# Modifying a minibinder against anaerobic ribonucleoside-triphosphate reductase activating protein

The target is the anaerobic ribonucleoside-triphosphate reductase activating protein of Shewanella.

Target sequence: MFNSLTPQIALQEVPGEVSLLFSITGCDVGCKGCHSVELWDANYGEPLTQDRYLAYLEQYLDFVSCIVFFGGEWQPGSLIPCLALARSMNFKTCLYTGRERVAAEIVAHLDYLKTGEFKQQLGGLASPGSNQKFYDLNRKQIINYKFIRE

Starting binder: SKEERFEKLREFYEEFLKEKGKYSKKDLNYETVSSVAEELFAGDDLSDKELEKWKEVIYLLMKRLL

Here is the predicted structure of the unmutated complex.
């Protein structure tokens, strides 16, 4: 069981979706250049119990279209049930990770995936040279181009 | 429909990004958020409960952006 921050409403993280965003704490990788160092502390935030998570999903059922997890892939036993529940309720699912690869059993529960750590010299998802990739897994496409504003 | 309401929220979000300074932190109040939601969804057949939830969604969106 992992902890999370209070979920946020987000429209920029998954183009075309209205998202409920859960930021998971307790990243054991210790990424240098992570923008939210408080997420490294596993005790930060509140426990995302099955009951609390379900309550959030029910509360937002007709008001968001996608559930986004920032992190949590280091605990697949906690993450996978959350993704599966969201999909059973007809939400799309998305994982944001700094890793380059994600376990196949996690990917099987995702509609979208962002990989790659932020590297300042390469820029973020909107940068043509970015190491980060944003996948539409159902269409099997990299869709970074949707992050570029006119 | 639900899809139309998502689109209206996305359009509000895009307008918010283009019109810098239209809203400030003082606008994070029930009266302003209610006015935004009521105008945005004026043509929708929403129950009072549904409209109140959309007000909360708009509040949380604006709070994150401001």
């Amino acid at each position: 069981m992992f902890n999370s921050l209070t979920p946020q409403i987000a429209l920029q993280e998954v183009p075309g979706e209205v998202s409920l965003l859960f930021s998971i704490t307790g990243c054991d990788v210790g990424c240098k250049g992570c923008h939210s160092v408080e997420l490294w502390d596993a005790n930060y935030g509140e426990p995302l119990t099955q009951d609390r998570y379900l309550a959030y999903l029910e509360q937002y059922l007709d008001f968001v279209s996608c559930i986004v997890f920032f992190g949590g892939e280091w605990q697949p036993g906690s993450l996978i049930p959350c993704l599966a529940l969201a999909r059973s309720m007809n939400f799309k699912t998305c994982l944001y990770t700094g890793r380059e690869r994600v376990a196949a059993e996690i990917v099987a529960h995702l509609d979208y995936l962002k990989t790659g750590e932020f590297k300042q010299q390469l820029g973020g998802l909107a940068s043509p040279g970015s190491n980060q990739k944003f996948y539409d897994l159902n269409r099997k496409q990299i869709i970074n181009y949707k992050f570029i504003r006119e | 429909s639900k899809e139309e309401r998502f689109e209206k929220l996305r359009e509000f979000y895009e307008e918010f990004l283009k019109e810098k300074g239209k809203y400030s932190k003082k606008d994070l109040n029930y009266e302003t958020v209610s006015s935004v939601a009521e105008e945005l969804f004026a043509g929708d057949d929403l129950s009072d409960k549904e409209l109140e939830k959309w007000k909360e969604v708009i509040y949380l969106l604006m709070k994150r952006l401001l």

All structures and effects on binding described here are computed predictions, not measurements.

1. The first variant changes binder phenylalanine 6 to asparagine, glutamate 56 to glycine and leucine 60 to methionine. It scores far below the starting design and has no reliable placement on the target. Phe6 originally lies against target Val18 and the Asp62–Ser65 loop, Glu56 hydrogen-bonds to target Tyr60, and Leu60 touches target Ile9. Small, polar asparagine may cover that loop poorly, and glycine may weaken helix 3.

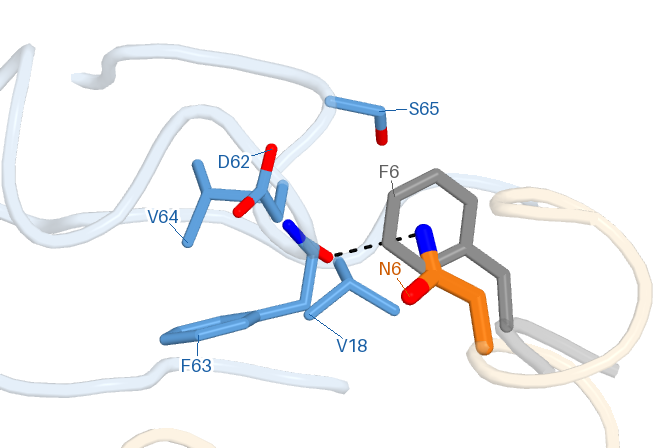
Phenylalanine 6 to asparagine beside target Val18 and Asp62–Ser65, with the old side chain gray, the new one orange and the target blue. Dashes in these pictures mark polar contacts in a single prediction; the discussion ignores those that don't recur across predictions.

2. With glycine 21 to glutamate and arginine 64 to glutamine, the modelled interface deteriorates sharply. Position 21 stays clear of the target. Gln64 hydrogen-bonds to the backbone of target Ile9 but lacks arginine's hydrogen bond to target Gln8 and salt bridge to target Glu13. The lost charge may matter, although the binder's Glu14 also loses its salt bridge to target Arg149.

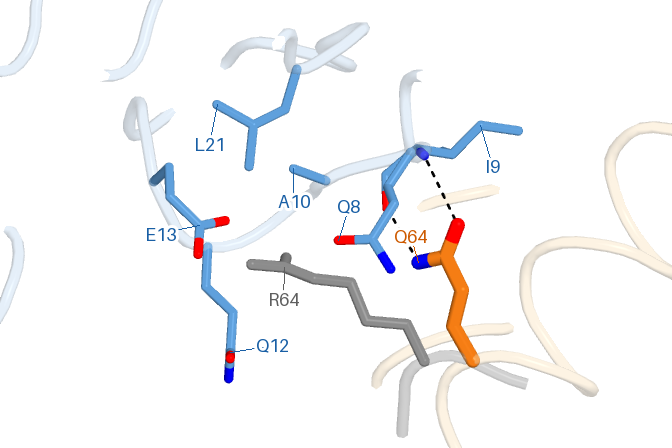
Arginine 64 to glutamine near target Gln8, Ile9 and Glu13.

3. Changing tyrosine 13 to isoleucine and glutamate 56 to tryptophan gives a score far below the starting design, with no dependable binding position. Tyr13 rests on target Leu11 and hydrogen-bonds to target Gln12, a bond isoleucine's side chain cannot make. Tryptophan meanwhile replaces the carboxylate that bonds to target Tyr60. Either loss could contribute.

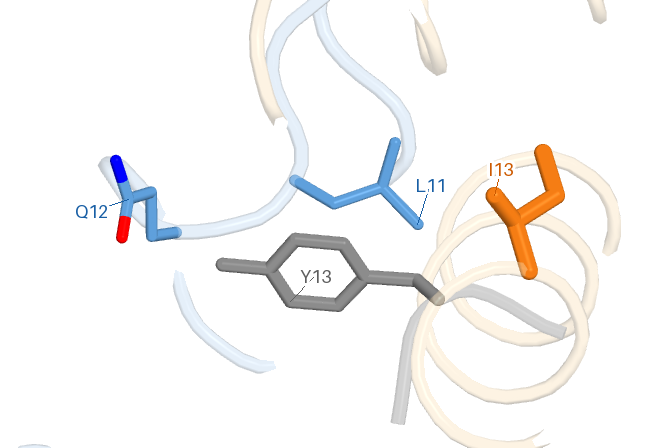
Tyrosine 13 to isoleucine near target Leu11 and Gln12, with the variant laid onto the earlier design's pose.

4. This variant combines phenylalanine 6 to tyrosine, glutamate 7 to arginine and arginine 10 to leucine. The modelled interface improves, making it the best design so far. Tyr6 keeps the ring's contacts and adds a hydrogen bond to the backbone of target Val64. Leu10 gives up a backbone hydrogen bond to target Gly16 but still touches it and target Leu11, a suitably nonpolar neighbor. Arg7 makes no lasting contact. The new bond plausibly helps, but no change is tested alone.

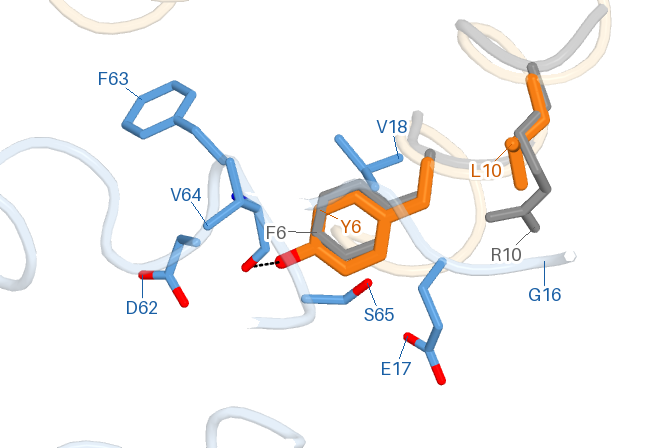
Phenylalanine 6 to tyrosine and arginine 10 to leucine beside target Gly16–Val18 and Asp62–Ser65.

5. Next come tyrosine 6 to phenylalanine, glutamate 14 to aspartate and leucine 60 to glutamate, which together score below variant 4. Asp14 preserves the salt bridge to target Arg149. The likelier costs are the missing hydroxyl, which removes the bond to target Val64, and the charge that Glu60 places against hydrophobic target Ile9.

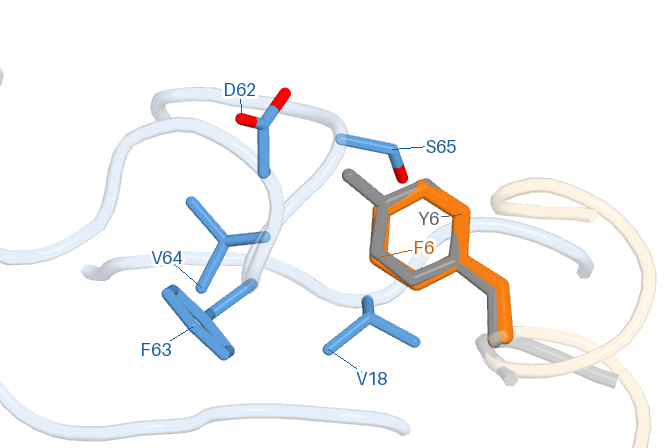
Tyrosine 6 to phenylalanine beside target Val18 and Asp62–Ser65.

6. When leucine 10 goes to tyrosine and glutamate 50 to glutamine, the modelled interface deteriorates. Tyr10 adds hydrogen bonds to the backbone of target Leu11, Gly16 and Glu17. However, position 50 nearly loses touch with target Phe63, and the binder's Tyr6 leaves target Asp62. Extra hydrogen bonds do not guarantee a better design.

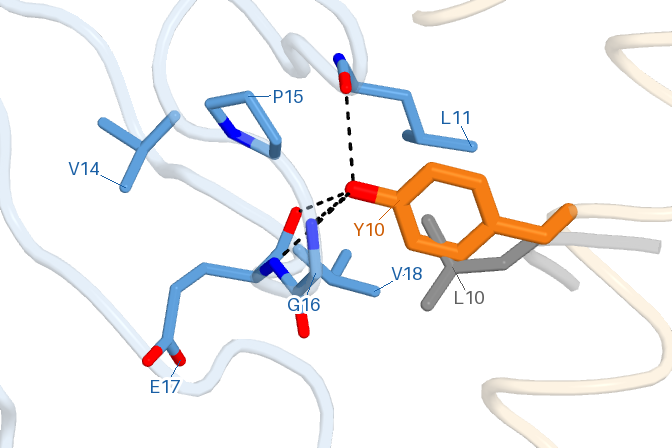
Leucine 10 to tyrosine near target Leu11 and Val14–Val18.

7. A variant with leucine 17 to aspartate, valine 57 to phenylalanine and arginine 64 to histidine scores far below variant 4 and cannot be placed with confidence. Previously, Leu17 touches target Arg149, Val57 fits against target Ile9 and Tyr60, and Arg64 pairs with target Glu13. A ring may crowd position 57, while histidine is shorter than arginine and mostly uncharged.

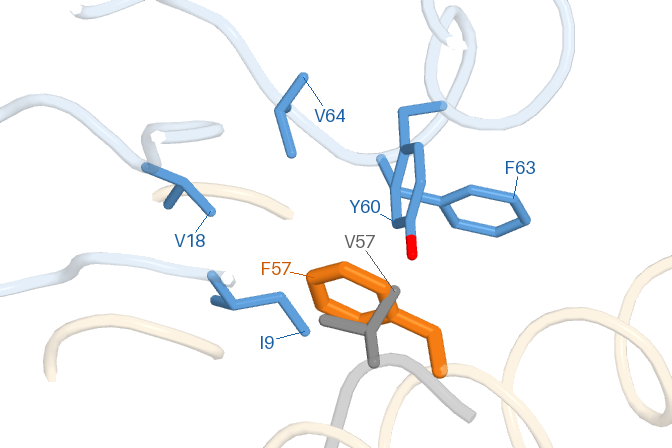
Valine 57 to phenylalanine among target Ile9, Val18, Tyr60, Phe63 and Val64.

8. Changing glutamate 11 to aspartate and aspartate 27 to serine leaves the modelled interface about level with variant 4. Neither position holds a contact with the target before or after, which fits the result. Variant 4 remains the best design so far.

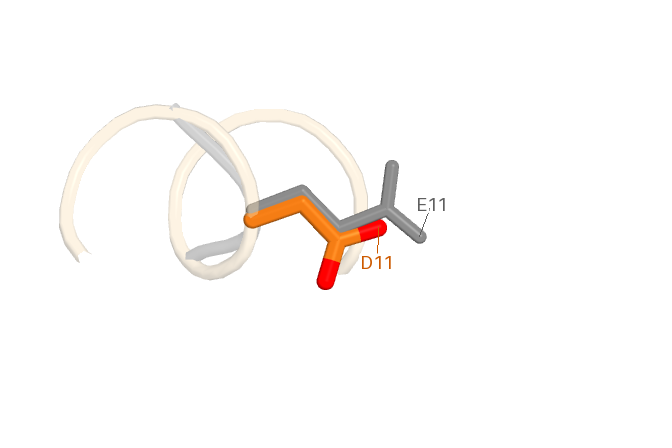
Glutamate 11 to aspartate, with no target residue close enough to draw.

9. Tyrosine 6 to lysine, paired with leucine 10 to threonine, scores far below variant 4, and the binding position becomes uncertain. Lysine replaces the ring against target Val18 and Phe63 with a flexible, charged chain. Threonine offers target Leu11 less nonpolar surface than leucine does. Both probably weaken hydrophobic packing.

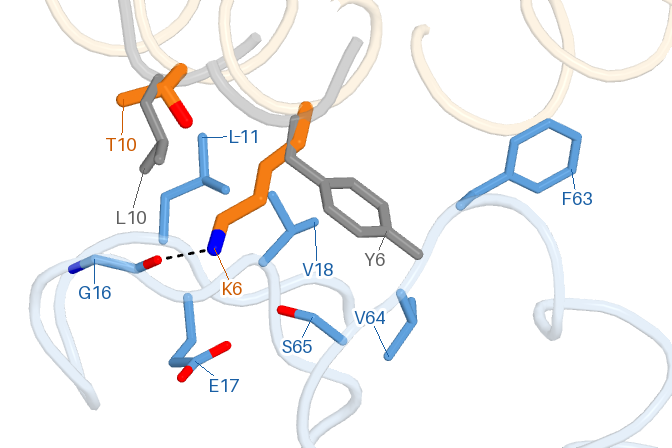
Tyrosine 6 to lysine and leucine 10 to threonine near target Leu11, Gly16–Val18 and Phe63–Ser65.

10. Here tyrosine 6 goes to phenylalanine, tyrosine 13 to tryptophan and tryptophan 54 to leucine. The modelled interface deteriorates severely, leaving no trustworthy arrangement. The changes remove the hydroxyl bonded to target Val64, the tyrosine bonded to target Gln12 and the large ring against target Phe63. Since Phe6 allows a defined complex in earlier designs, the other changes probably contribute.

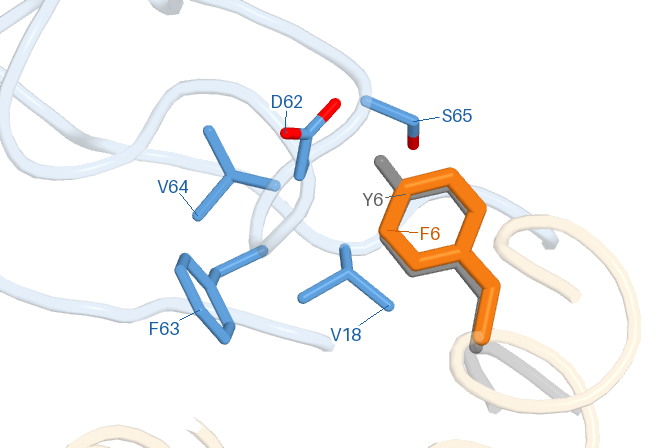
Tyrosine 6 to phenylalanine, shown with target Val18 and Asp62–Ser65.

11. With tyrosine 6 to methionine and arginine 64 to leucine, the variant scores far below variant 4 and finds no convincing position. Methionine is hydrophobic but cannot reproduce tyrosine's bond to target Val64, and leucine cannot form a salt bridge with target Glu13. Their separate costs are unknown.

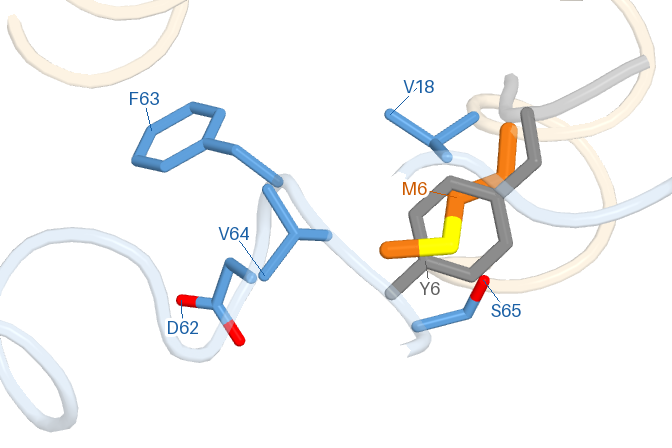
Tyrosine 6 to methionine beside target Val18 and Asp62–Ser65.

12. The changes are leucine 9 to tryptophan, glutamate 14 to aspartate and tryptophan 54 to valine. The modelled interface deteriorates greatly, and the binder's placement is unresolved. Tryptophan may be too bulky where Leu9 meets target Leu11 and Val18, and valine too small to cover target Phe63. Asp14 is less suspect, since it reaches target Arg149 in variant 5.

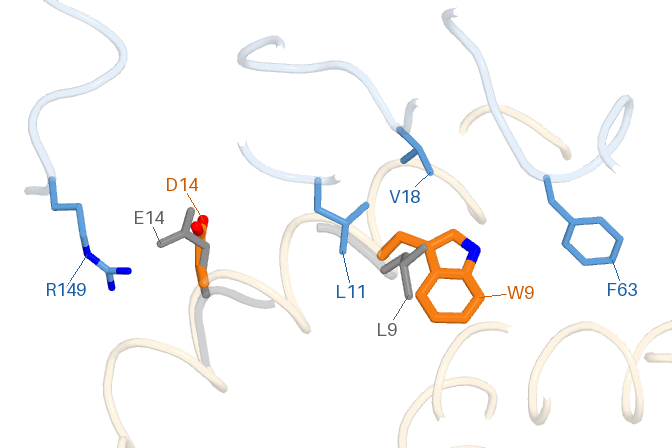
Leucine 9 to tryptophan and glutamate 14 to aspartate, with target Leu11, Val18, Phe63 and Arg149.

13. Glutamate 4 to arginine, lysine 53 to methionine and valine 57 to isoleucine together score above variant 4, giving a new best design so far. Arg4 has no persistent target contact. Met53 keeps lysine's contacts with target Gln59, Tyr60 and Phe63 without its charge, and position 57 shifts from target Ile9 and Tyr60 to Phe63. A more nonpolar surface around these rings may explain the gain, which comes even though the binder's Glu14 loses its salt bridge and Leu60 leaves target Ile9.

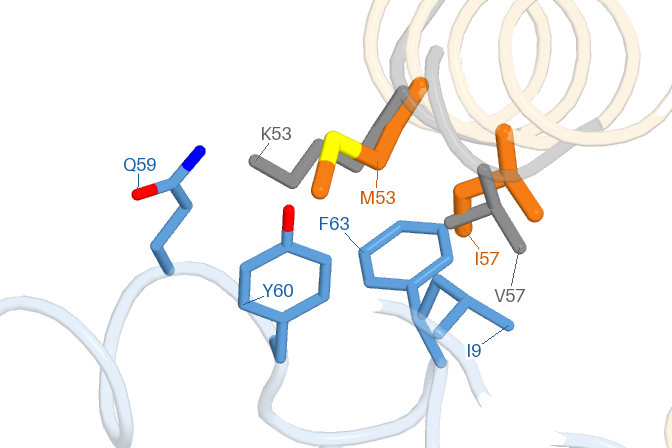
Lysine 53 to methionine and valine 57 to isoleucine near target Ile9, Gln59, Tyr60 and Phe63.

14. Changing lysine 2 to leucine, tyrosine 6 to phenylalanine and lysine 18 to histidine puts the score far below variant 13, with no reliably modelled complex. Lys18 only grazes target Arg149. More likely to matter are the loss of Lys2's salt bridge to target Asp62 and of Tyr6's bond to target Val64, both holds on the same loop.

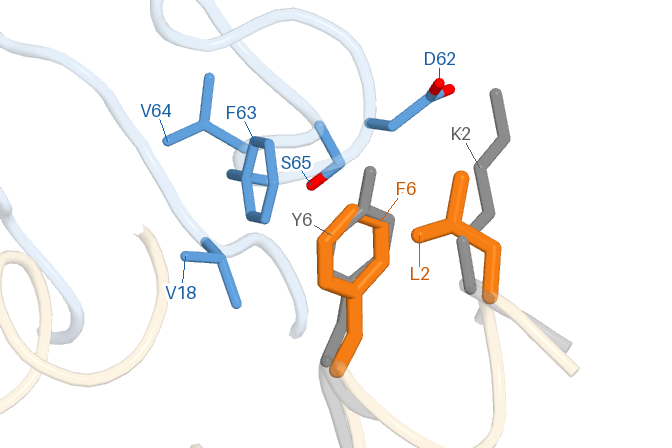
Tyrosine 6 to phenylalanine and lysine 2 to leucine beside target Val18 and Asp62–Ser65.

15. Under tyrosine 6 to leucine, leucine 10 to isoleucine and methionine 53 to arginine, the modelled interface deteriorates relative to variant 13. Leu6 loses target Asp62 and the bond to target Val64, while Ile10 loses target Leu11. Arg53 hydrogen-bonds to the backbone of target Gln59 but leaves target Tyr60, and the binder's Lys2 trades its salt bridge for backbone bonds. The new bonds apparently do not offset these losses.

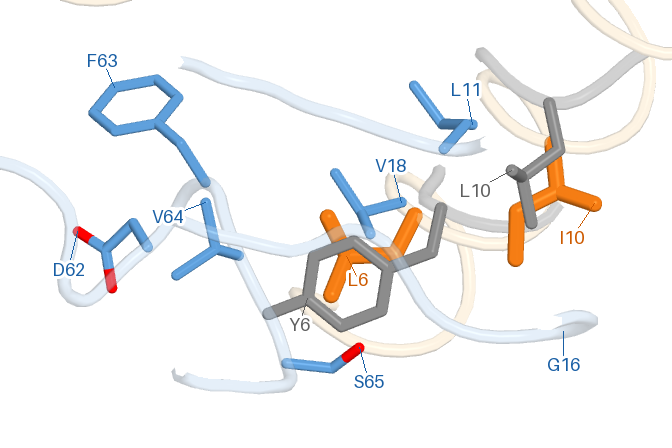
Tyrosine 6 to leucine and leucine 10 to isoleucine near target Leu11, Gly16, Val18 and Asp62–Ser65.

16. A variant with aspartate 44 to glutamate and leucine 65 to glutamate scores above variant 13 and is kept. Position 44 lies in a binder loop and position 65 near the end of helix 3. Neither has a steady target contact before or after, so the contacts do not explain the gain.

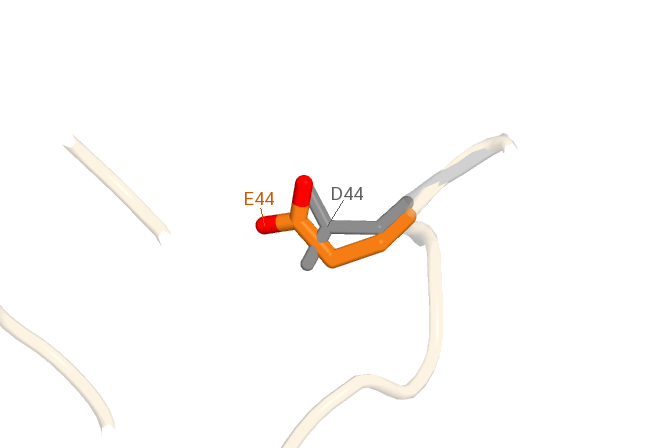
Aspartate 44 to glutamate, with no target residue near enough to show.

Variant 16 is the best overall, carrying the changes from variants 4, 13 and 16. It scores far above the starting design, and its interface is predicted with confidence.

Final binder: SKERRYRKLLEFYEEFLKEKGKYSKKDLNYETVSSVAEELFAGEDLSDKELEMWKEIIYLLMKREL

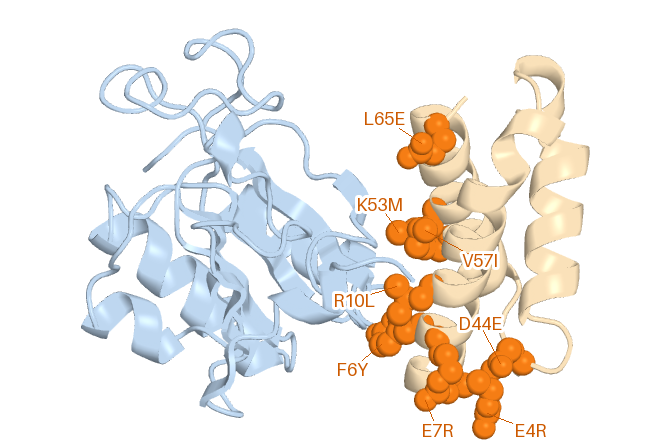
The final complex, with the target pale blue, the binder pale orange and side chains that differ from the start as orange spheres.

The predictions favor a largely hydrophobic binder face with a few polar anchors, though combined changes leave each preference an inference. On helix 1, they favor tyrosine at 6, covering target Val18 and the Asp62–Ser65 loop while bonding to the Val64 backbone. Lysine at 2 pairs with target Asp62, leucines at 9 and 10 cover target Leu11 and Val18, and tyrosine at 13 meets target Leu11 and Gln12.

On helix 3, they favor Glu50, Met53, Trp54 and Ile57 around target Phe63, with Ile57 and Leu61 against target Ile9. Arginine is preferred at 64, where it finally bonds to the backbone of target Ile9. The predictions argue against replacing Tyr6, Tyr13 or Arg64, shrinking Trp54, putting large rings at 9, 10 or 57, or trading hydrophobic contact for extra hydrogen bonds.